Biochemist: The site on this ABM domain-containing protein from Sphingomonadales is largely helical and crowded with charges, with a leucine and a valine among them. How does a 91-residue minibinder cover those greasy spots while satisfying their polar neighbours?

Target: MADKGFAVLYRWTIEPGHETQFVERWKETTGELRDLHGGLGSCLTREAGGDYVAFARWPSREVRDRAMEQRVTSERPAYVLSFTQTELAVETDMLVPVKGKD

Starting binder: SREILEALREGVRRAKRAKNKEEFTLEEALSLLREVNRMVEEAENIDNVSDIRMATYALVREIKKLGFTAEEMEQIVQEAPKILKALQRFN

Modelled complex:
């Protein structure tokens, strides 16, 4: 169960004009999860249509669940027009480490 | 607020130079994190909240490289979020 890992796929639609605010908040949240709560990092991407998509890695569902309970939380900003997440069990992992550091 | 950021950045430099937890011990890591939290709690104004948050992350990231046990790391990761909570009143 815990050997292969856990991931979450996120999608956001952001009110035009608030992209910088969103990306900065995303970096703060992701840094906390990665550095303080056992996350394995995430990559934020943007579709051609403008939506943001992120893929986040965790050692297990249990580690992620604990992180969600322990992290510093705040209300979702009004500029987030829609938000979805999909929980994923990792089948196999052939990613290479991202070069460069936060 | 500059003193807070400098304390964290000095801690990051010390953790980077250390090769293991004997050169930057659990007691030193916890003492630094608690001192930073106290400084944030006592501050009247902080204008570099994002920098302090990011330096806190960097400090923990460097500490993770020093070979602390899971139990020791649990103590460290219990202290660092207190700094983030204390910073919330300045946003």
């Amino acid at each position: 169960m815990a050997d292969k890992g856990f991931a979450v796929l996120y999608r956001w639609t952001i009110e035009p004009g608030h992209e910088t605010q969103f990306v900065e908040r995303w970096k703060e949240t992701t840094g906390e999860l990665r550095d303080l709560h056992g996350g394995l990092g995430s990559c934020l991407t943007r579709e051609a249509g403008g939506d943001y998509v992120a893929f986040a890695r965790w050692p297990s569902r249990e580690v992620r669940d604990r992180a969600m309970e322990q992290r510093v939380t705040s209300e979702r900003p009004a500029y987030v027009l829609s938000f979805t997440q999909t929980e994923l069990a990792v089948e196999t992992d052939m990613l290479v480490p991202v070069k460069g550091k936060d | 607020s500059r003193e807070i950021l400098e304390a964290l950045r000095e801690g990051v430099r010390r953790a980077k130079r250390a090769k293991n937890k004997e050169e930057f011990t659990l007691e030193e890591a916890l003492s630094l994190l608690r001192e930073v939290n106290r400084m944030v709690e006592e501050a009247e104004n902080i204008d570099n909240v994002s920098d302090i948050r990011m330096a806190t992350y960097a400090l923990v990231r460097e500490i993770k490289k020093l070979g602390f046990t899971a139990e020791e790391m649990e103590q460290i990761v219990q202290e660092a979020p207190k700094i983030l909570k204390a910073l919330q009143r300045f946003n």

Structural biologist: It starts with its third and fourth helices against the site. All structures and binding effects here are model predictions, and experiments might show otherwise.

Biochemist: Give me a call on Y57F: keep, cut, or indifferent?

Structural biologist: Cut; predicted binding is far worse. Tyr57, on the binder's third helix, lies across target Glu28, Gly31, Glu32, Asp35 and Leu36 and hydrogen-bonds to the Glu28 backbone. Phenylalanine gives no reliable binding arrangement, which suggests the missing hydroxyl matters.

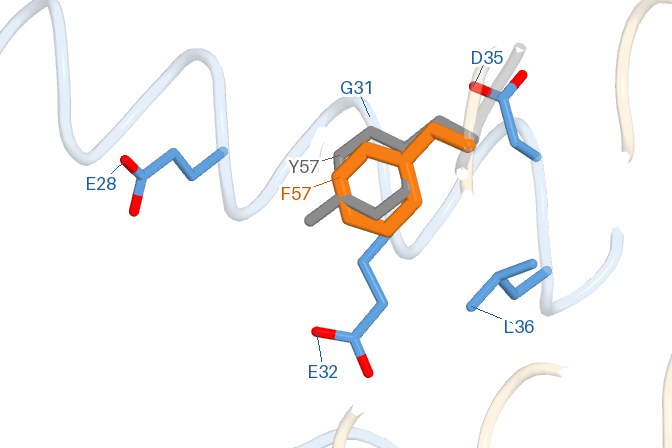
Y57F near target Glu28, Gly31, Glu32, Asp35 and Leu36, with the old side chain gray, the new one orange and target residues blue. Throughout, dashed lines are the polar contacts of just the one model drawn; the description keeps to bonds found in a majority of the models.

Biochemist: Would you expect M54F to help this binder engage the target?

Structural biologist: Yes, it should help. Met54, a turn before Tyr57, has no lasting contact. Phe54 rests on target Lys27 and Glu28, plausibly against the hydrocarbon stretches of their side chains, and Tyr57 gains a hydrogen bond to the target's Glu32 backbone. This becomes the baseline.

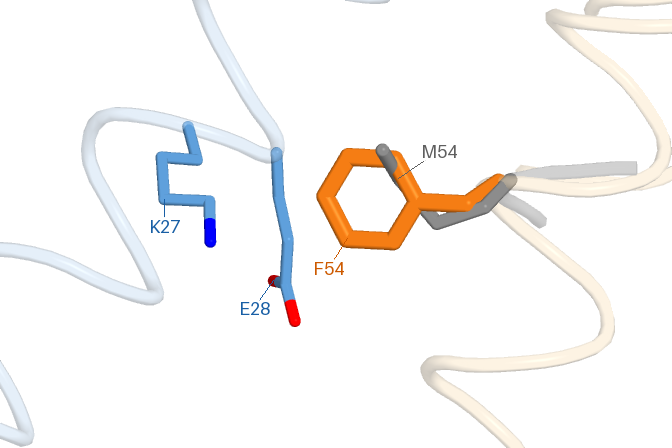
M54F beside target Lys27 and Glu28.

Biochemist: Where does Y57R land relative to that baseline?

Structural biologist: Far below it, by prediction. Arginine might seem suited to an acidic surface, but the tyrosine's packing and two backbone hydrogen bonds give way to an uncertain complex. Charge apparently cannot replace that ring's fit.

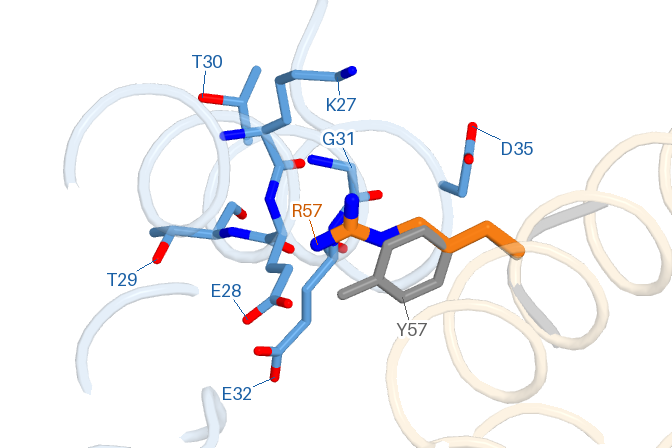
Y57R overlaid on the earlier pose, near target Glu28, Gly31, Glu32 and Asp35.

Biochemist: Should V60F be avoided?

Structural biologist: Yes, predicted binding drops sharply. Val60, on the third helix, meets target Leu36 in a compact hydrophobic contact. With phenylalanine the binder finds no convincing placement, perhaps because the ring needs too much room.

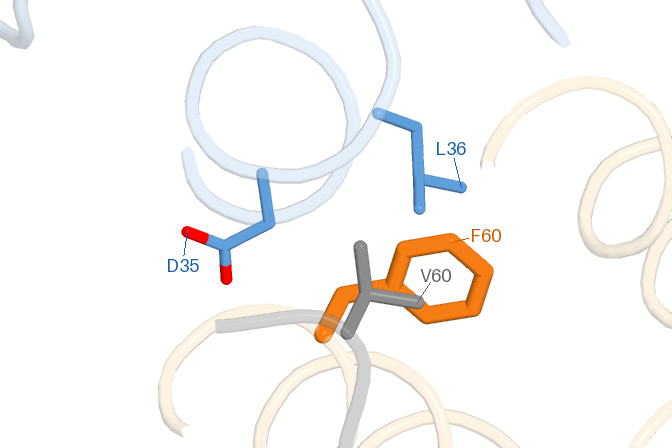
V60F beside target Asp35 and Leu36.

Biochemist: What's your call on A80K with P81F?

Structural biologist: Cut; modelled binding is much worse. Both original residues, on the fourth helix, touch target Leu36, and the variant has no dependable pose. A charge beside that leucine or an oversized ring could be responsible; the pair cannot tell us which.

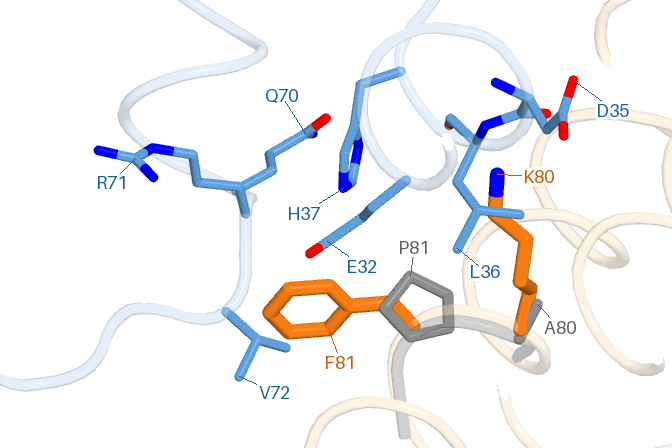
A80K and P81F overlaid on the earlier pose, near target Leu36, His37 and Val72.

Biochemist: Would you expect V60S to help?

Structural biologist: No, it should greatly hinder engagement. Serine is small and polar, a poor substitute for valine against target Leu36, and the placement becomes uncertain. Excess bulk is evidently not the only hazard here.

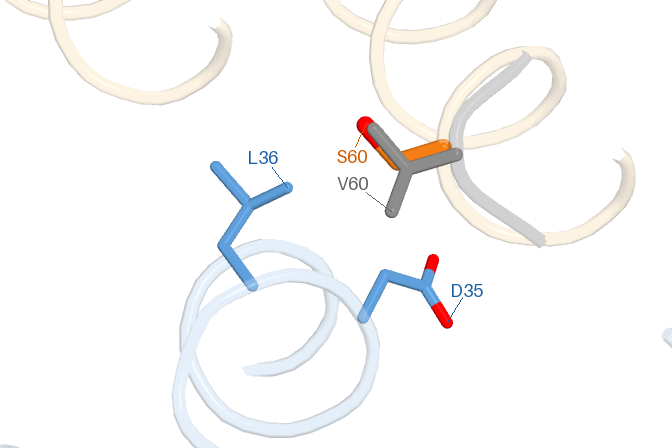
V60S overlaid on the earlier pose, beside target Asp35 and Leu36.

Biochemist: Where does V60F with L84H land?

Structural biologist: Far below the baseline in the predictions, with no trustworthy complex. Leu84, on the fourth helix, normally covers target Glu32 and Leu36. Histidine is more polar, but V60F is already damaging alone, so its share is unknown.

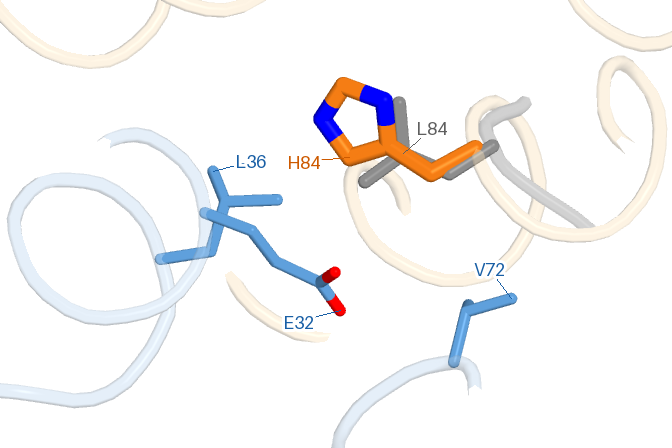
L84H overlaid on the earlier pose, near target Glu32, Leu36 and Val72.

Biochemist: Should Y57F be avoided with Phe54 present?

Structural biologist: Yes, computed binding again falls steeply and the pose is unresolved. Tyr57 now bonds to the backbone of both target Glu28 and Glu32, which a phenylalanine side chain cannot do. The neighbouring ring does not compensate.

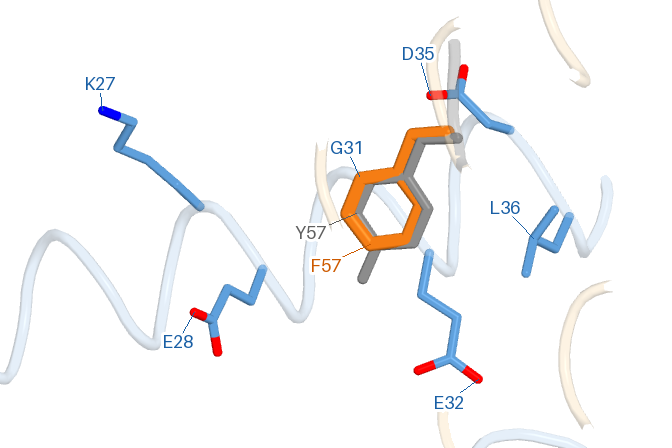
Y57F near target Lys27, Glu28, Gly31, Glu32, Asp35 and Leu36.

Biochemist: Keep or cut R53Q with Y57K?

Structural biologist: Cut; predicted binding is far weaker, without a settled arrangement. Glutamine gives up the salt bridge from third-helix Arg53 to target Glu28, while lysine removes the tyrosine's broad face. Either loss could contribute.

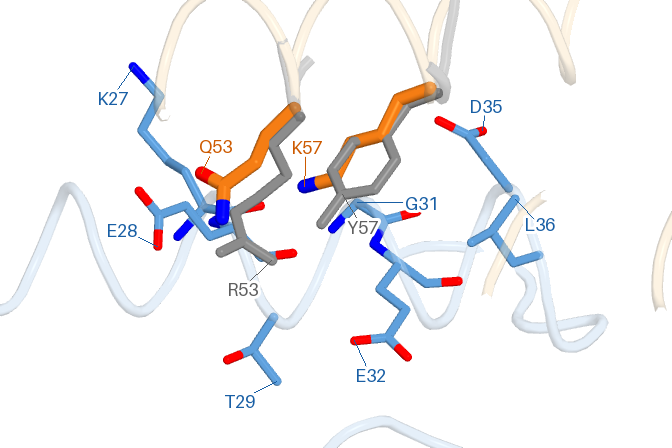
R53Q and Y57K overlaid on the earlier pose, near target Glu28, Gly31, Glu32 and Asp35.

Biochemist: Would Y57L help engagement?

Structural biologist: No, it should hinder it severely; no clear docking emerges. Leucine offers neither a flat ring to lie over target Gly31 nor a donor for the nearby backbone. I infer that the position needs both, as tyrosine provides.

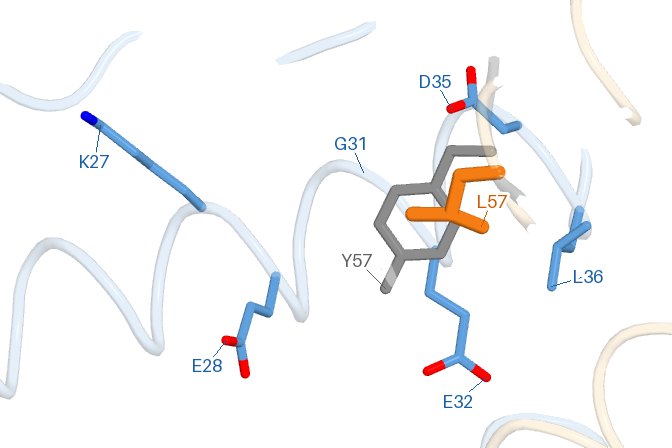
Y57L near target Glu28, Gly31, Glu32, Asp35 and Leu36.

Biochemist: Where does V60F with E62G fall?

Structural biologist: Far below the baseline, as modelled, and again the placement is unreliable. The binder's Glu62 has no regular target partner. Glycine there might loosen the third helix, but replacing Val60 against target Leu36 could explain everything.

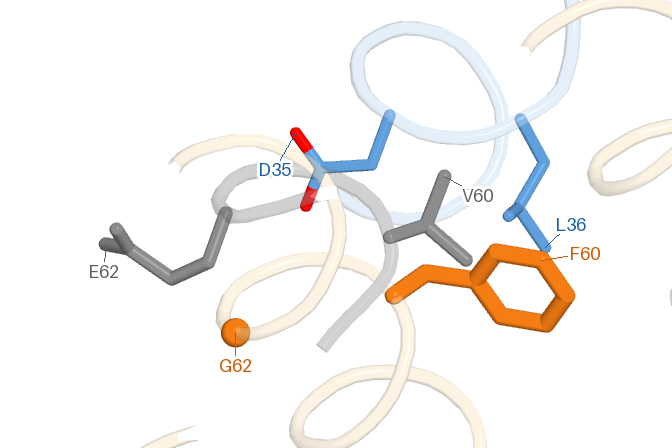
V60F and E62G, with target Asp35 and Leu36.

Biochemist: Should R53Y with L84Y be avoided?

Structural biologist: Yes, expected binding drops heavily, leaving no credible pose. One tyrosine removes the charge paired with target Glu28; the other adds bulk where leucine meets target Glu32 and Leu36. Their effects cannot be separated.

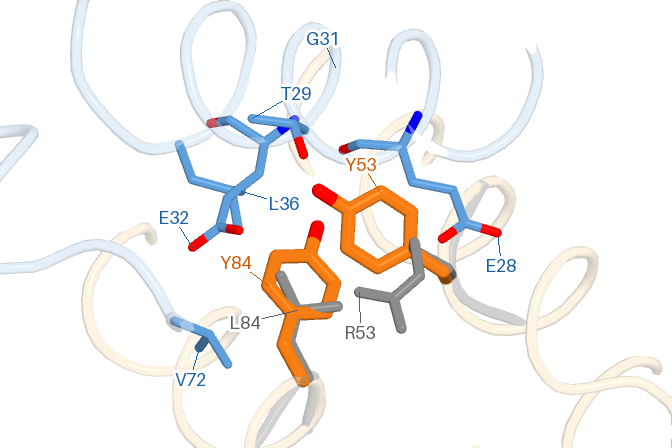
R53Y and L84Y overlaid on the earlier pose, near target Glu28, Glu32, Leu36 and Val72.

Biochemist: Give me a call on T56I with P81I.

Structural biologist: Keep; predicted binding improves greatly, and both enter the baseline. Position 56, on the third helix, makes no persistent target contact either way. Ile81 rests on target His37, where Pro81 touched Leu36. Binder Ser50 gains a hydrogen bond to target Glu28, while Tyr57 loses its bond to Glu32 and Leu84 leaves Leu36.

Those trades don't obviously explain such a gain. Replacing proline may steady the fourth helix, and Ile56 may improve the binder's internal packing, but neither is isolated.

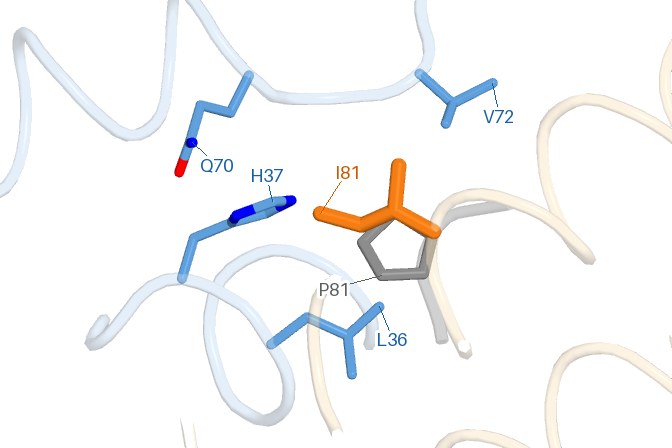
P81I near target Leu36, His37, Gln70 and Val72.

Biochemist: Would you expect S50R with I76L to help?

Structural biologist: No, predicted engagement seems unaffected, so the baseline stays. On the third helix, Arg50 trades serine's hydrogen bond for salt bridges to target Glu24 and Glu28. Fourth-helix position 76 still has no stable target contact. Binder Arg53 reaches target Thr73, but binder Gln88 loses its bond to that residue's backbone. Exposed salt bridges often yield little, since water already satisfies the charges.

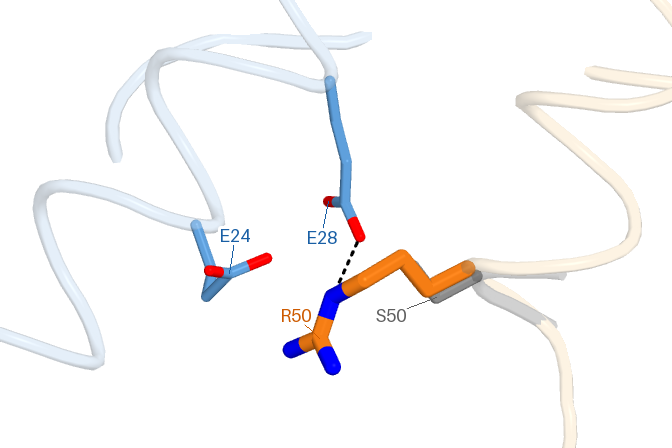
S50R beside target Glu24 and Glu28.

Biochemist: Where does V60G with Q88N land?

Structural biologist: Below the baseline, by prediction. Gly60 only grazes target Asp35 and Leu36. On the fourth helix, the shorter Asn88 scarcely reaches target Val72 and Thr73, where glutamine packed and hydrogen-bonded. Binder Ser50 and Lys64 each lose a hydrogen bond too, although Lys64 and Ile81 gain packing. Both shortenings plausibly cost something.

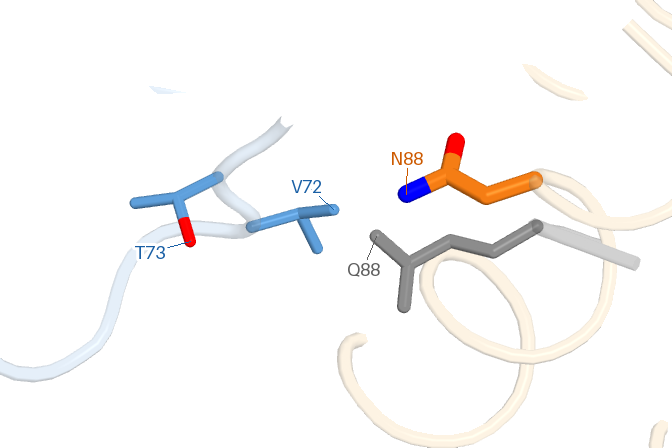
Q88N beside target Val72 and Thr73.

Biochemist: Should S50R alone be avoided?

Structural biologist: Not necessarily; it's predicted to be neutral, and Ser50 stays. Arginine lies against target Glu24 and Glu28, pairing its charge with Glu28. Meanwhile binder Arg53 loses its packing there and Gln88 its bond to target Thr73, so gains and losses may cancel.

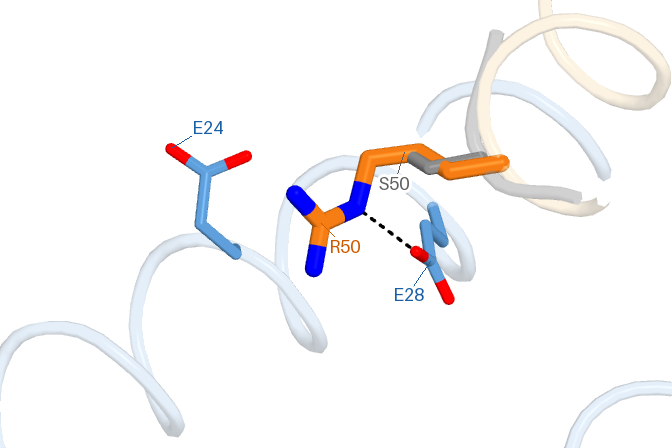
S50R with target Glu24 and Glu28.

Biochemist: Keep, cut, or indifferent on I81L?

Structural biologist: Indifferent; modelled binding is flat, so Ile81 remains. Leucine touches target Leu36 as well as His37. Binder Gln88 shifts its hydrogen bond from the backbone of target Thr73 to Val72, and binder Glu74 loses its salt bridge to target Arg66. Either aliphatic shape seems acceptable.

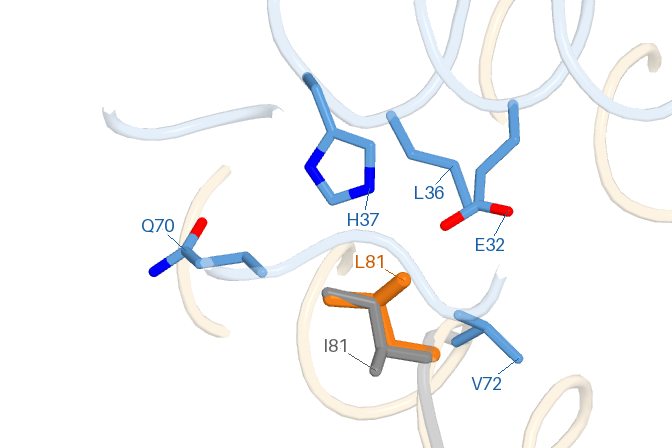
I81L near target Leu36, His37, Gln70 and Val72.

Biochemist: Would you expect S50F to help?

Structural biologist: No, it should hinder engagement. Phenylalanine leans on target Glu28 but cannot hydrogen-bond to it as serine does. Gln88 also loses its bond to target Thr73, but that happens with the neutral arginine too, so the missing polar partner for Glu28 is the likelier cause.

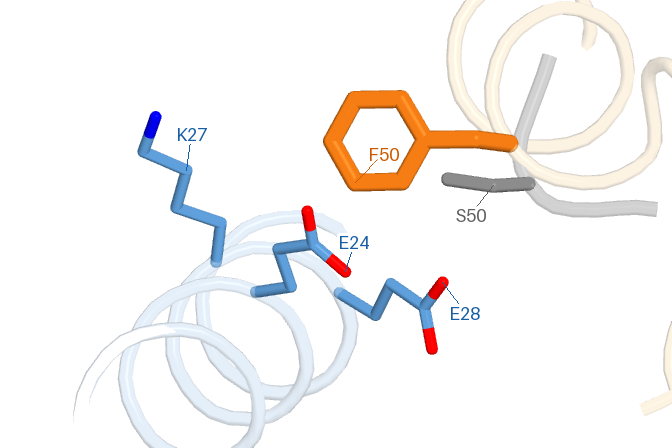
S50F near target Glu24, Lys27 and Glu28.

Biochemist: Which design comes out best overall?

Structural biologist: The one carrying M54F, T56I and P81I. It has a confidently modelled interface and is predicted to bind far better than the start.

Final binder: SREILEALREGVRRAKRAKNKEEFTLEEALSLLREVNRMVEEAENIDNVSDIRFAIYALVREIKKLGFTAEEMEQIVQEAIKILKALQRFN

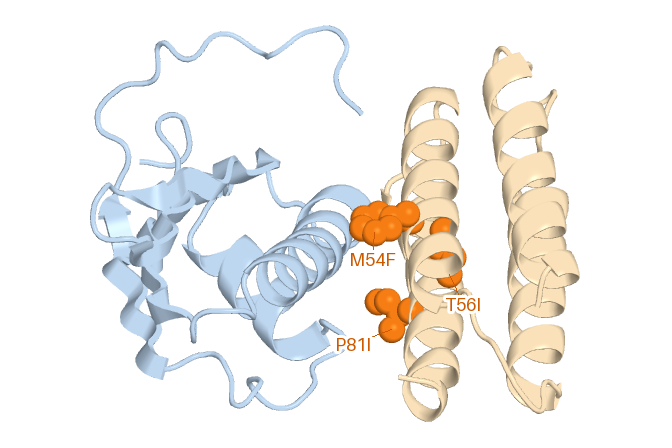
The whole final complex, with the target pale blue, the binder pale orange and side chains that differ from the start as orange spheres.

Biochemist: So what does this target want from a binder?

Structural biologist: The predictions favor tyrosine at 57, lying across the target helix and bonding to its backbone, and compact, nonpolar valine at 60 against target Leu36, alongside binder Val77 and Ala80. They favor phenylalanine at 54 over target Lys27 and Glu28, and isoleucine or leucine at 81 against target His37, with Ile56 present. Position 50 suits a polar partner for target Glu28, either serine or arginine.

Around that centre, binder Arg61 and Glu74 pair with target Asp35 and Arg66, Lys64 and Gln88 bond to target backbone, and Arg53 and Leu84 add packing, though none of these is varied alone. The predictions argue against replacing Tyr57, enlarging or shrinking Val60, or putting phenylalanine at 50, and they give no reward for extra salt bridges from that position.